The target is the autoinducer 2 (AI-2) modifying protein LsrG from Bacteria, shown here as a sequence that may be one domain of it.

Target sequence: MLIVHCNVHTTPDGVGAFKAASLANAEASRLEPGVEVFELIQSDEDPTVFCLVEHYTDPADLEFHKTQKHYLVWREAVADLMAEPRRTVKYHRV

Starting binder, a 64-residue minibinder: QEVTISDLVRLYEFLKKKGYSREEIIEFLVAVIAQQFGGDEEEVEEYREELEEKIEYEELLERQ

Here is the predicted structure of the unmutated complex.
Amino acid sequence: MLIVHCNVHTTPDGVGAFKAASLANAEASRLEPGVEVFELIQSDEDPTVFCLVEHYTDPADLEFHKTQKHYLVWREAVADLMAEPRRTVKYHRV
Amino acid sequence: QEVTISDLVRLYEFLKKKGYSREEIIEFLVAVIAQQFGGDEEEVEEYREELEEKIEYEELLERQ
């Protein structure tokens, strides 16, 4: 089990568009055979702060995810909405 | 905070500049609309039509 947190800080005017693109990406990603969880969450303290919470059965399923059209579309759609580069952190279940 | 037509149009313009076709972009955006309305086909269709009308209007203005 690979767990990925994709932490994003949007521009103030990018909140709505980022949420829209990321919800579409999450819905499509949950249909991938190796994805157990794919959720967008937003900070209660700062509306510009989000995390995509992703659980993959195997590290290879993350690589497969990165080949999907919905991922590629998402990446290009949100590139200009981020105030700083996204920070992706990997975990394993203990 | 709900996704607005303006948010969807902004995403459309970004993806258009990246070379995606209108059909490819609308398909992606319909997934967003469907999630917001819980899969209600009538509401999804009405919202999709509004989005497409807004996109056509803005493209017409760009030609002037």

Everything said below about structure and binding is computed by a structure prediction model, not measured, and real binding may differ.

## Candidate 1: A31P

The first edit, A31P, replaces a small alanine in the binder's second helix with proline. It is predicted to be very helpful, and P31 joins the parent sequence.

Before the edit, the model finds no settled position for the binder on the target, so Ala31 has no contacts to compare. Afterwards the binder docks clearly, and Pro31 rests against the target's Glu27. Proline stiffens a backbone, but that one contact is too little to explain so large a change, and the reason stays open.

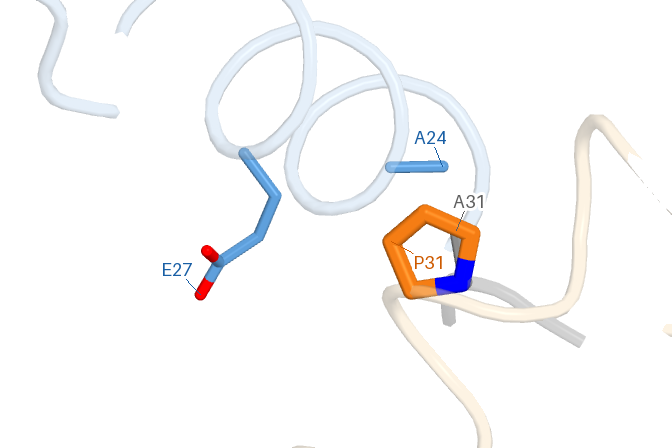
Close-up of A31P, with the old side chain in gray, the new one in orange, and the target's Ala24 and Glu27 in blue. In every panel, a dashed line is a polar contact in that particular model; the text follows the consensus of the predictions, so the two can differ.

## Candidate 2: D7K and F28M

This candidate reverses a charge in the binder's first helix with D7K and swaps an aromatic ring for a flexible chain in the second with F28M. The pair is predicted to bind much worse, and neither edit is kept.

In the parent sequence, Asp7 lies against the target's Gly16 and Ala17. Phe28 reaches a broad greasy patch: Ala21, Ala24, His70, Val73 and Trp74. With both edits in place, the model loses its clear docking position. Methionine is still hydrophobic but has no flat ring, which may suit this patch less well. The calculation can't say which edit does the damage.

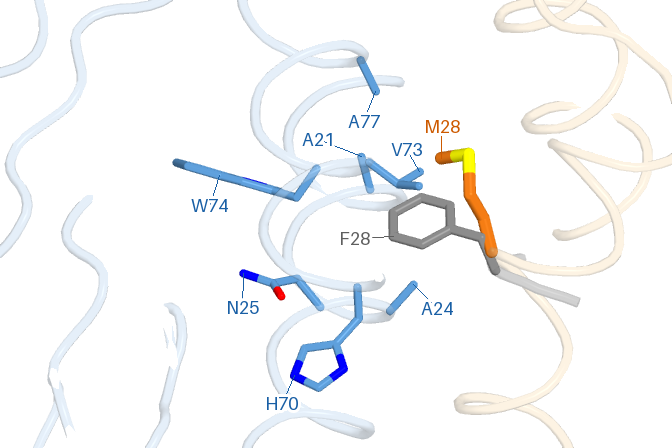
Close-up of F28M with the target's Ala21, Ala24, His70, Val73 and Trp74.

## Candidate 3: Q1R and F28K

Here Q1R adds a positive charge at the binder's first residue, and F28K puts another where the phenylalanine sits. The calculation strongly disfavors the combination, so the parent sequence is unchanged.

Gln1 sits in a loop, where its backbone hydrogen-bonds to the target's Lys19. Phe28 fills the same patch of alanines, His70, Val73 and Trp74 as before. Neither new residue ends up in a definite place on the target. A likely reason is that a charged lysine is costly to bury among hydrophobic side chains, though an arginine brought close to Lys19 could also hurt.

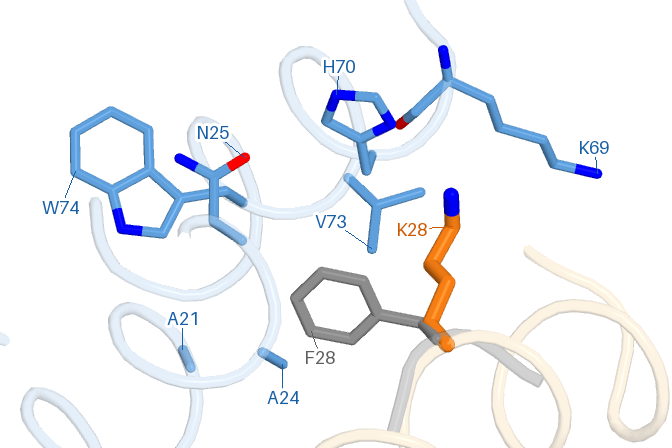
Close-up of F28K, laid onto the earlier design's pose, with the target's Ala21, Ala24, His70, Val73 and Trp74.

## Candidate 4: L11K and P31I

L11K places a charge in the middle of the first helix, while P31I trades the proline for a branched hydrophobic residue. Together they are predicted to be very harmful, and both are dropped.

Leu11 of the parent sequence lies against three small target residues, Ala17, Ala20 and Ala21. Pro31 touches Glu27. Once both are changed, no reliable docking remains. Lysine's charge is probably a poor match for a surface made of alanine side chains, but the edit at position 31 is not ruled out as a contributor.

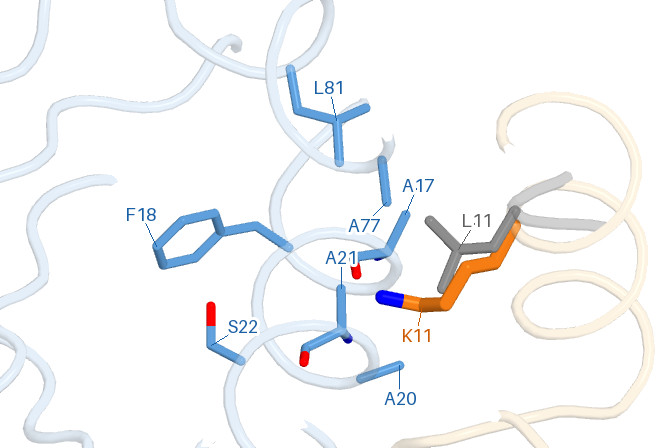
Close-up of L11K, laid onto the earlier design's pose, with the target's Ala17, Ala20 and Ala21.

## Candidate 5: L15D and Q35A

The next pair is L15D, in the first helix, and Q35A, in the second. This candidate is predicted to bind far worse than the parent sequence, which goes forward as it was.

Leu15 sits one helical turn on from Leu11 and rests against the target's Val73 and Ala77. Gln35 makes only marginal contact with Leu23 and Glu27. The edits leave the binder without a well-defined place on the target. Aspartate is short and negatively charged, so it probably can't replace leucine's hydrophobic contact. Losing Gln35 looks like the smaller change, but it isn't tested alone.

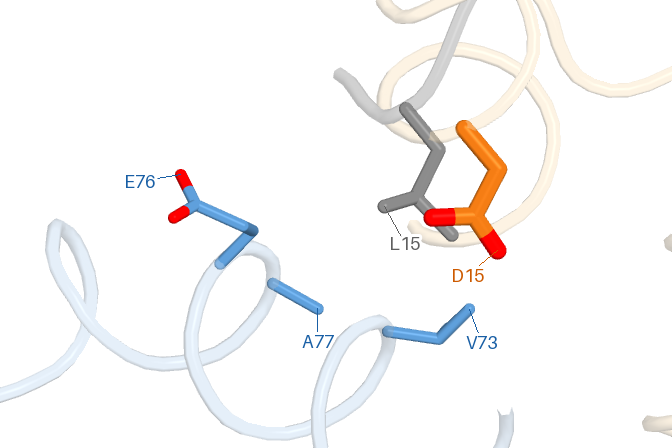
Close-up of L15D with the target's Val73, Glu76 and Ala77.

## Candidate 6: Q1F and L11D

Q1F puts a large aromatic residue at the start of the binder, and L11D puts a negative charge at the center of its first helix. The outcome is a large predicted loss, and neither edit is carried forward.

In the parent sequence, residue 1 holds Lys19 through its backbone, and Leu11 covers Ala17, Ala20 and Ala21. Both sets of contacts disappear along with the docking position. As with lysine at this position, a charge facing the target's alanines is the plausible problem, though Phe1 may share the blame.

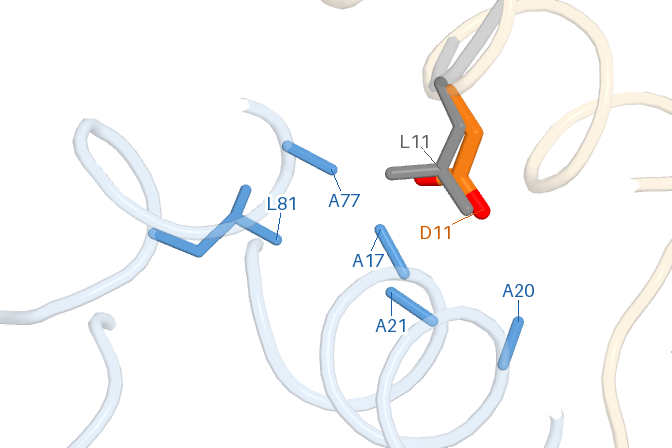
Close-up of L11D, laid onto the earlier design's pose, with the target's Ala17, Ala20 and Ala21.

## Candidate 7: L8A and L11N

Two leucines on the first helix change here: L8A shortens one, and L11N makes the other polar. The calculation disfavors this candidate by a wide margin, and the parent sequence keeps both leucines.

Leu8 only grazes the target's Ala20, whereas Leu11 has the fuller contact with Ala17, Ala20 and Ala21. The edited binder no longer docks in any dependable way. Asparagine is uncharged, so charge alone can't account for all the losses at position 11; polarity against a hydrophobic surface fits all three variants. L8A removes some greasy surface too, and its share is unknown.

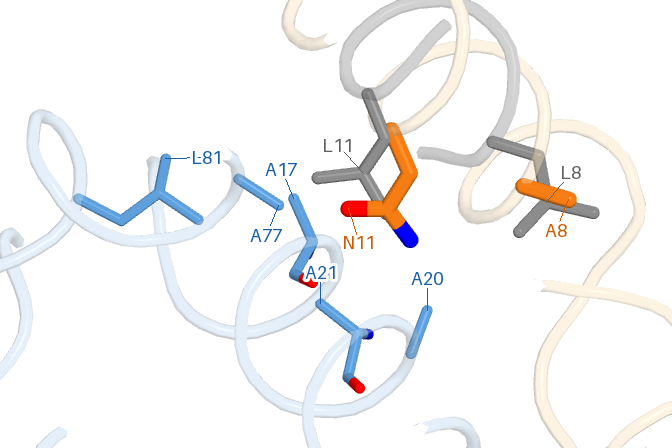
Close-up of L8A and L11N with the target's Ala17, Ala20 and Ala21.

## Candidate 8: Q1L and L11V

Q1L makes the first residue hydrophobic, and L11V trims the leucine to a smaller hydrophobic side chain. The pair is predicted to bind better, so L1 and V11 both enter the parent sequence.

Gln1 had only its backbone bond to Lys19. Leu1 instead lies against the target's Lys19, Leu23, Leu40 and Gln42, and the backbone of the neighboring Glu2 takes up a bond to Lys19. Val11 still touches Ala17 and Ala21 but gives up Ala20. Elsewhere, Gln35 now rests on Glu27, while Tyr20 loses a hydrogen bond to Glu76. The wider hydrophobic contact at residue 1 may help, but the edits are not separated.

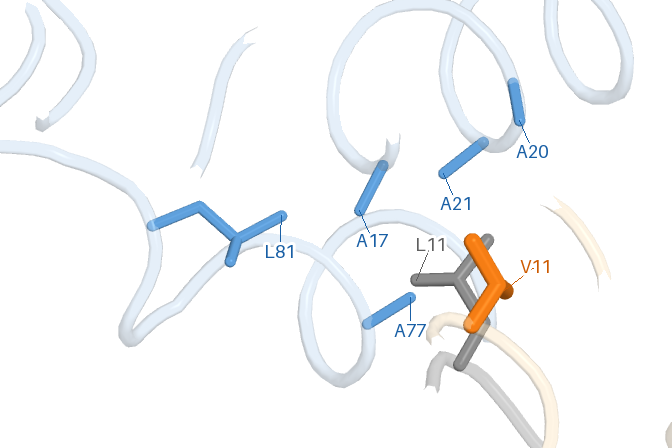
Close-up of L11V with the target's Ala17, Ala20 and Ala21.

## Candidate 9: D7N and L8F

D7N removes a negative charge while keeping nearly the same shape, and L8F enlarges the next side chain. This candidate is predicted to bind worse, and the parent sequence retains Asp7 and Leu8.

The contacts alone would not suggest this. Asn7 touches the target's Gly16 just as Asp7 did, and Phe8 sits more firmly against Ala20 than Leu8, which hardly reached it. The loss of charge or the added bulk could be responsible, but nothing in the contacts decides between them.

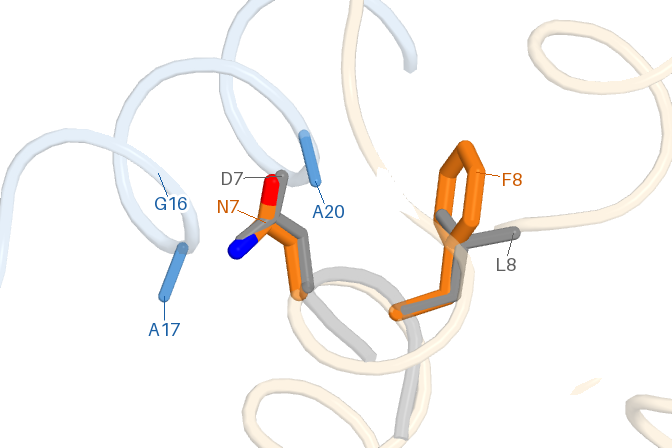
Close-up of D7N and L8F with the target's Gly16 and Ala20.

## Candidate 10: Y20N

A single edit, Y20N, exchanges an aromatic residue for a small polar one in the loop after the first helix. It is predicted to be harmless, neither gaining nor losing much, and Tyr20 stays.

Tyr20 lies against the target's Val73 and Glu76. Asn20 gives up that contact and makes a hydrogen bond to Glu76 instead. One kind of interaction seems to make up for the other, which suggests that this edge of the interface tolerates a polar side chain.

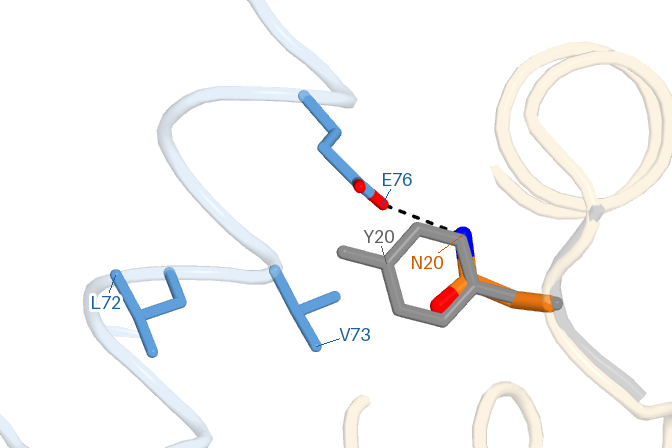
Close-up of Y20N with the target's Val73 and Glu76.

## Candidate 11: E2W and K18A

E2W brings a bulky aromatic residue into the first loop, and K18A cuts a long charged side chain back to a stub. Together they are predicted to be harmful, so the parent sequence does not change.

Glu2 had a backbone hydrogen bond to the target's Lys19, while Trp2 makes only slight contact there. Next door, Leu1 loses Leu23, Leu40 and Gln42. At the far end of the helix, Lys18 had been skimming Glu76, Ala79 and Asp80, and Ala18 rests on Glu76 alone. The lost loop contacts are a reasonable explanation, though removing a positive charge near two acidic residues could also count.

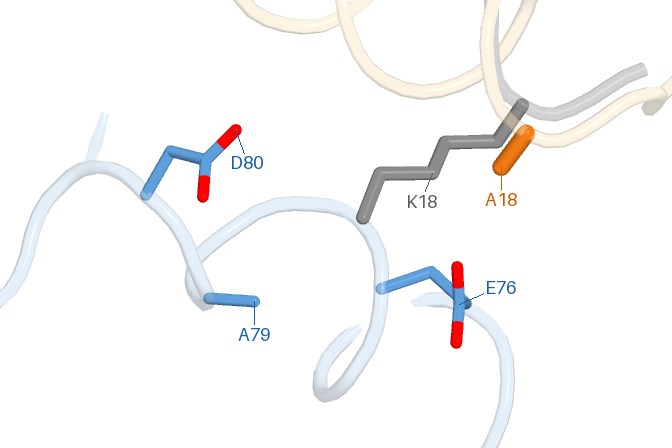
Close-up of K18A with the target's Glu76, Ala79 and Asp80.

## Candidate 12: V3Y and K18V

V3Y enlarges a loop residue, and K18V replaces the lysine with a hydrophobic side chain. The calculation strongly disfavors this candidate, and both edits are set aside.

Val3 sits against the target's Lys19 and Ala20. Tyr3 keeps Ala20 and reaches Leu23, but lets go of Lys19. Leu1 again loses Leu23, Leu40 and Gln42, and Val18 lies against Glu76. The larger tyrosine may crowd Leu1 away from Leu23, yet the loss of Lys18's charge comes in the same candidate and can't be excluded.

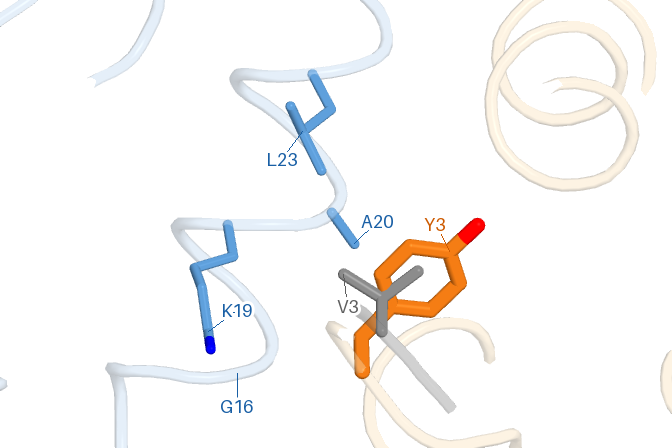
Close-up of V3Y with the target's Lys19, Ala20 and Leu23.

## Candidate 13: P31L and V32A

Two neighbors in the second helix change: P31L lengthens one hydrophobic side chain, and V32A shortens the other. The pair is favored by the calculation, and L31 and A32 become part of the parent sequence.

Pro31 touched only the target's Glu27. Leu31 reaches Ala24, Glu27 and Ala28. Val32 had rested on Leu23 and Ala24, and Ala32 keeps just Ala24, while Gln35 gains Leu23. Leucine's broader hydrophobic contact is the likeliest benefit, although the smaller residue beside it may help make room.

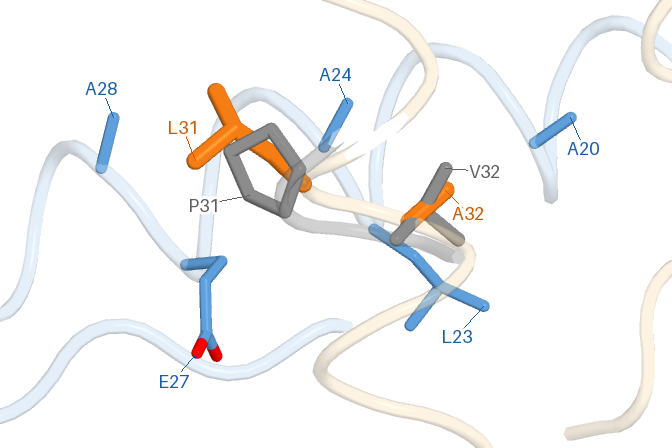
Close-up of P31L and V32A with the target's Leu23, Ala24, Glu27 and Ala28.

## Candidate 14: L1S and Q35Y

L1S turns the first residue small and polar, and Q35Y puts an aromatic ring near the end of the second helix. This candidate is predicted to bind better than its parent, and both edits are kept.

Leu1 gives up its contacts with the target's Lys19, Leu23, Leu40 and Gln42; Ser1 has a hydrogen bond to Lys19 in their place. Gln35 touched Leu23 and bonded to Arg30. Tyr35 loses that bond but lies against both Leu23 and Glu27. The tyrosine's larger surface may outweigh what residue 1 gives up, but the two effects are not isolated.

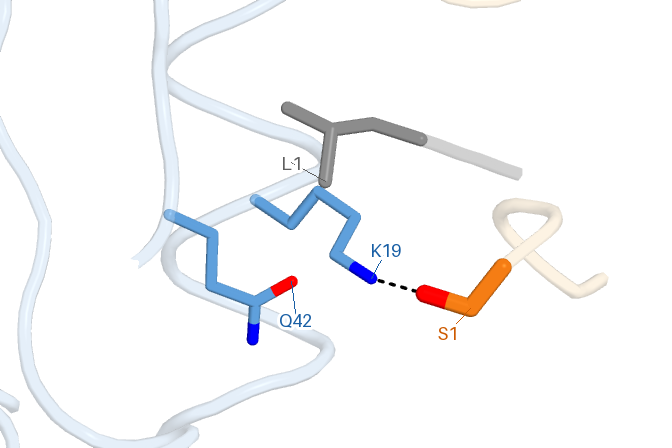
Close-up of L1S, with the old binder laid onto the new pose, showing the target's Lys19 and Gln42.

## Candidate 15: F14M and Y20H

F14M replaces a ring with a flexible chain late in the first helix, and Y20H changes the nearby loop tyrosine to histidine. The combination is predicted to be neutral, so neither edit is adopted.

Met14 touches the target's Leu81, as Phe14 did. His20 swaps Tyr20's contact with Val73 and Glu76 for a hydrogen bond to Glu76, much as asparagine did. Lys18 also gains contact with Glu76 and a salt bridge with Asp80. These gains apparently offset the losses without improving on the parent sequence.

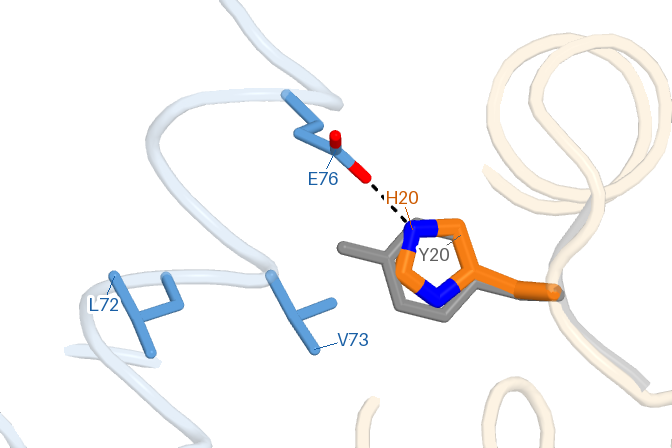
Close-up of Y20H with the target's Val73 and Glu76.

## Candidate 16: F14I

F14I, tried alone, puts a compact, branched hydrophobic residue where the phenylalanine was. It is predicted to be helpful, and I14 joins the parent sequence.

Phe14 rested on the target's Leu81 only, while Ile14 touches both Ala77 and Leu81. Lys18 now lies against Glu76 and its side chain hydrogen-bonds to that residue's backbone. Tyr35 regains a bond to Arg30. A smaller hydrophobic side chain probably fits better beside Ala77, and since nothing else changes, the benefit belongs to this edit.

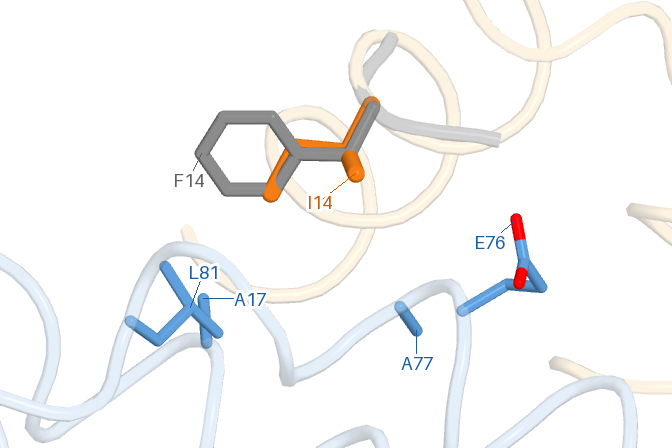
Close-up of F14I with the target's Ala77 and Leu81.

## Candidate 17: E53R

E53R reverses a charge on the binder's third helix. The model expects essentially no effect, and Glu53 remains.

Neither the glutamate nor the arginine has a lasting contact with the target. That agrees with the flat outcome: even a full change of charge matters little, it seems, when the residue lies away from the interface.

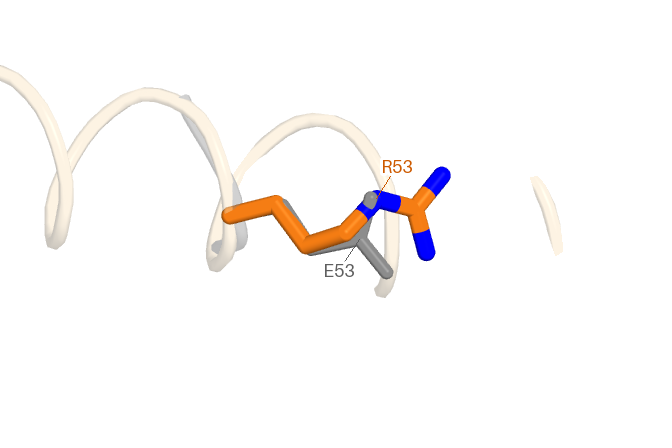
Close-up of E53R, where no target residue is near enough to be drawn.

## Candidate 18: V3A and I25A

Both edits here shorten hydrophobic side chains, V3A in the first loop and I25A in the second helix. They are predicted to be harmless together, and the parent sequence carries on without them.

Ala3 keeps contact with the target's Ala20 but drops Lys19. Residue 25 has no steady contact either way. Around them, the binder's Glu24 gives up a salt bridge with the target's Lys69 while the binder's Glu27 gains one. Leu15 loses Glu76, and Tyr35 loses its bond to Arg30. The exchanged salt bridge may soften these losses, but the contacts don't fully explain the balance.

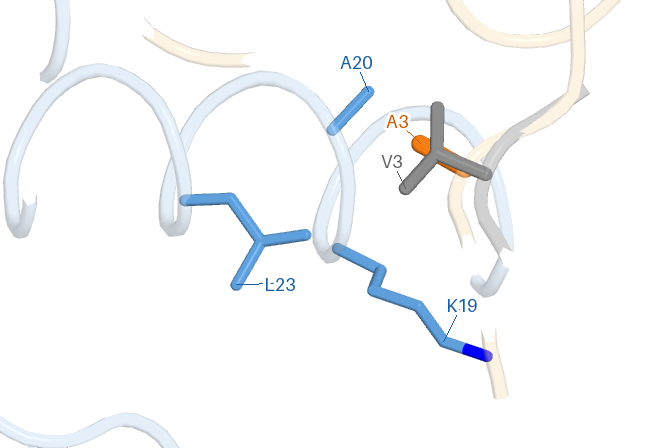
Close-up of V3A with the target's Lys19, Ala20 and Leu23.

## Candidate 19: E2P and E59D

E2P puts a rigid proline in the first loop, and E59D shortens an acidic side chain on the third helix. The predicted result is a draw, and neither edit is taken up.

Neither position holds a steady contact with the target before or after. The one reported gain is Phe28 touching His70, which is not enough to shift the outcome. Proline at position 2 appears tolerable in this setting, where Glu2 no longer has the backbone bond to Lys19 it once had.

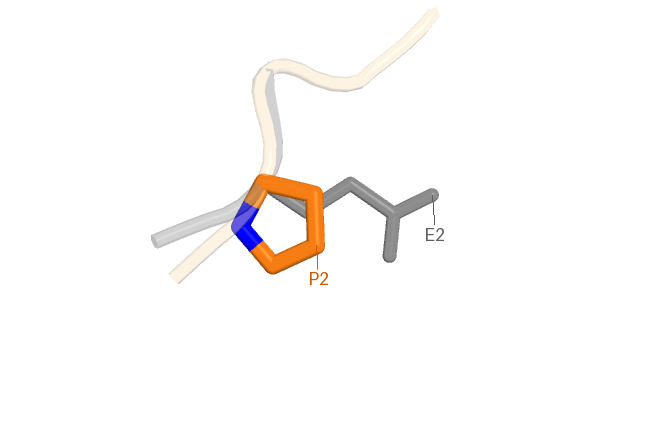
Close-up of E2P, where no target residue is near enough to be drawn.

## What this target wants from a binder

The best design overall is the parent sequence as it stands after F14I. It carries Q1S, L11V, F14I, A31L, V32A and Q35Y relative to the start, and is predicted to bind far better than the starting binder.

Final binder: SEVTISDLVRVYEILKKKGYSREEIIEFLVLAIAYQFGGDEEEVEEYREELEEKIEYEELLERQ

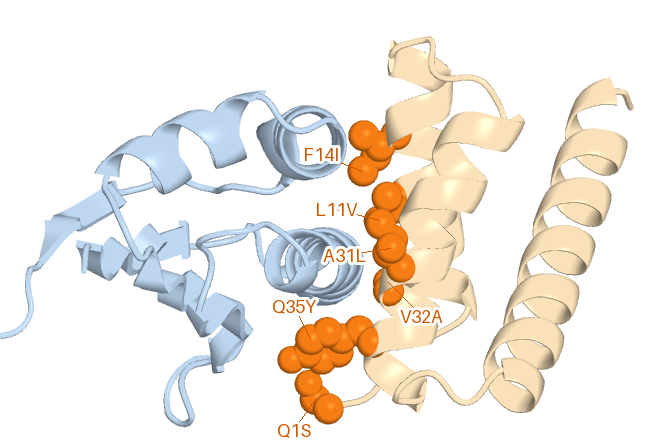
The whole final complex, with the target in pale blue, the binder in pale orange, and the side chains that differ from the start as orange spheres.

The predictions favor two binder helices laid against a target surface rich in alanine, with charged residues around it. On the first helix, positions 11, 14 and 15 call for hydrophobic side chains. Valine at 11 and isoleucine at 14 do well against Ala17, Ala77 and Leu81. Lysine, aspartate and asparagine at 11, and aspartate at 15, all appear in candidates that fall far behind, though always alongside a second edit.

On the second helix, Phe28 fills the patch around Ala21, Ala24, Val73 and Trp74, and both replacements tried there come with large predicted losses, again in pairs. Leucine at 31, alanine at 32 and tyrosine at 35 extend the contact along Leu23, Ala24, Glu27 and Arg30, and they arrive in favored combinations.

Charge belongs at the rim. Arg10 pairs with Asp13, Lys18 with Glu76, and Glu24 with Lys69. Arg10 and Glu24 are never edited, so their value is inferred from contacts alone. Both candidates that remove Lys18 do worse, which makes it sensible to keep. Asp7 also looks worth keeping, with less certainty. Ser1 offers a polar contact to Lys19, but its own contribution is unproven.

Position 20 accepts tyrosine or asparagine about equally, and histidine seems tolerable. Changes on the third helix, away from the target, make little predicted difference. The safest course is to avoid polar or charged residues at the buried center, and bulky ones in the first loop, where tryptophan at 2 and tyrosine at 3 both coincide with losses.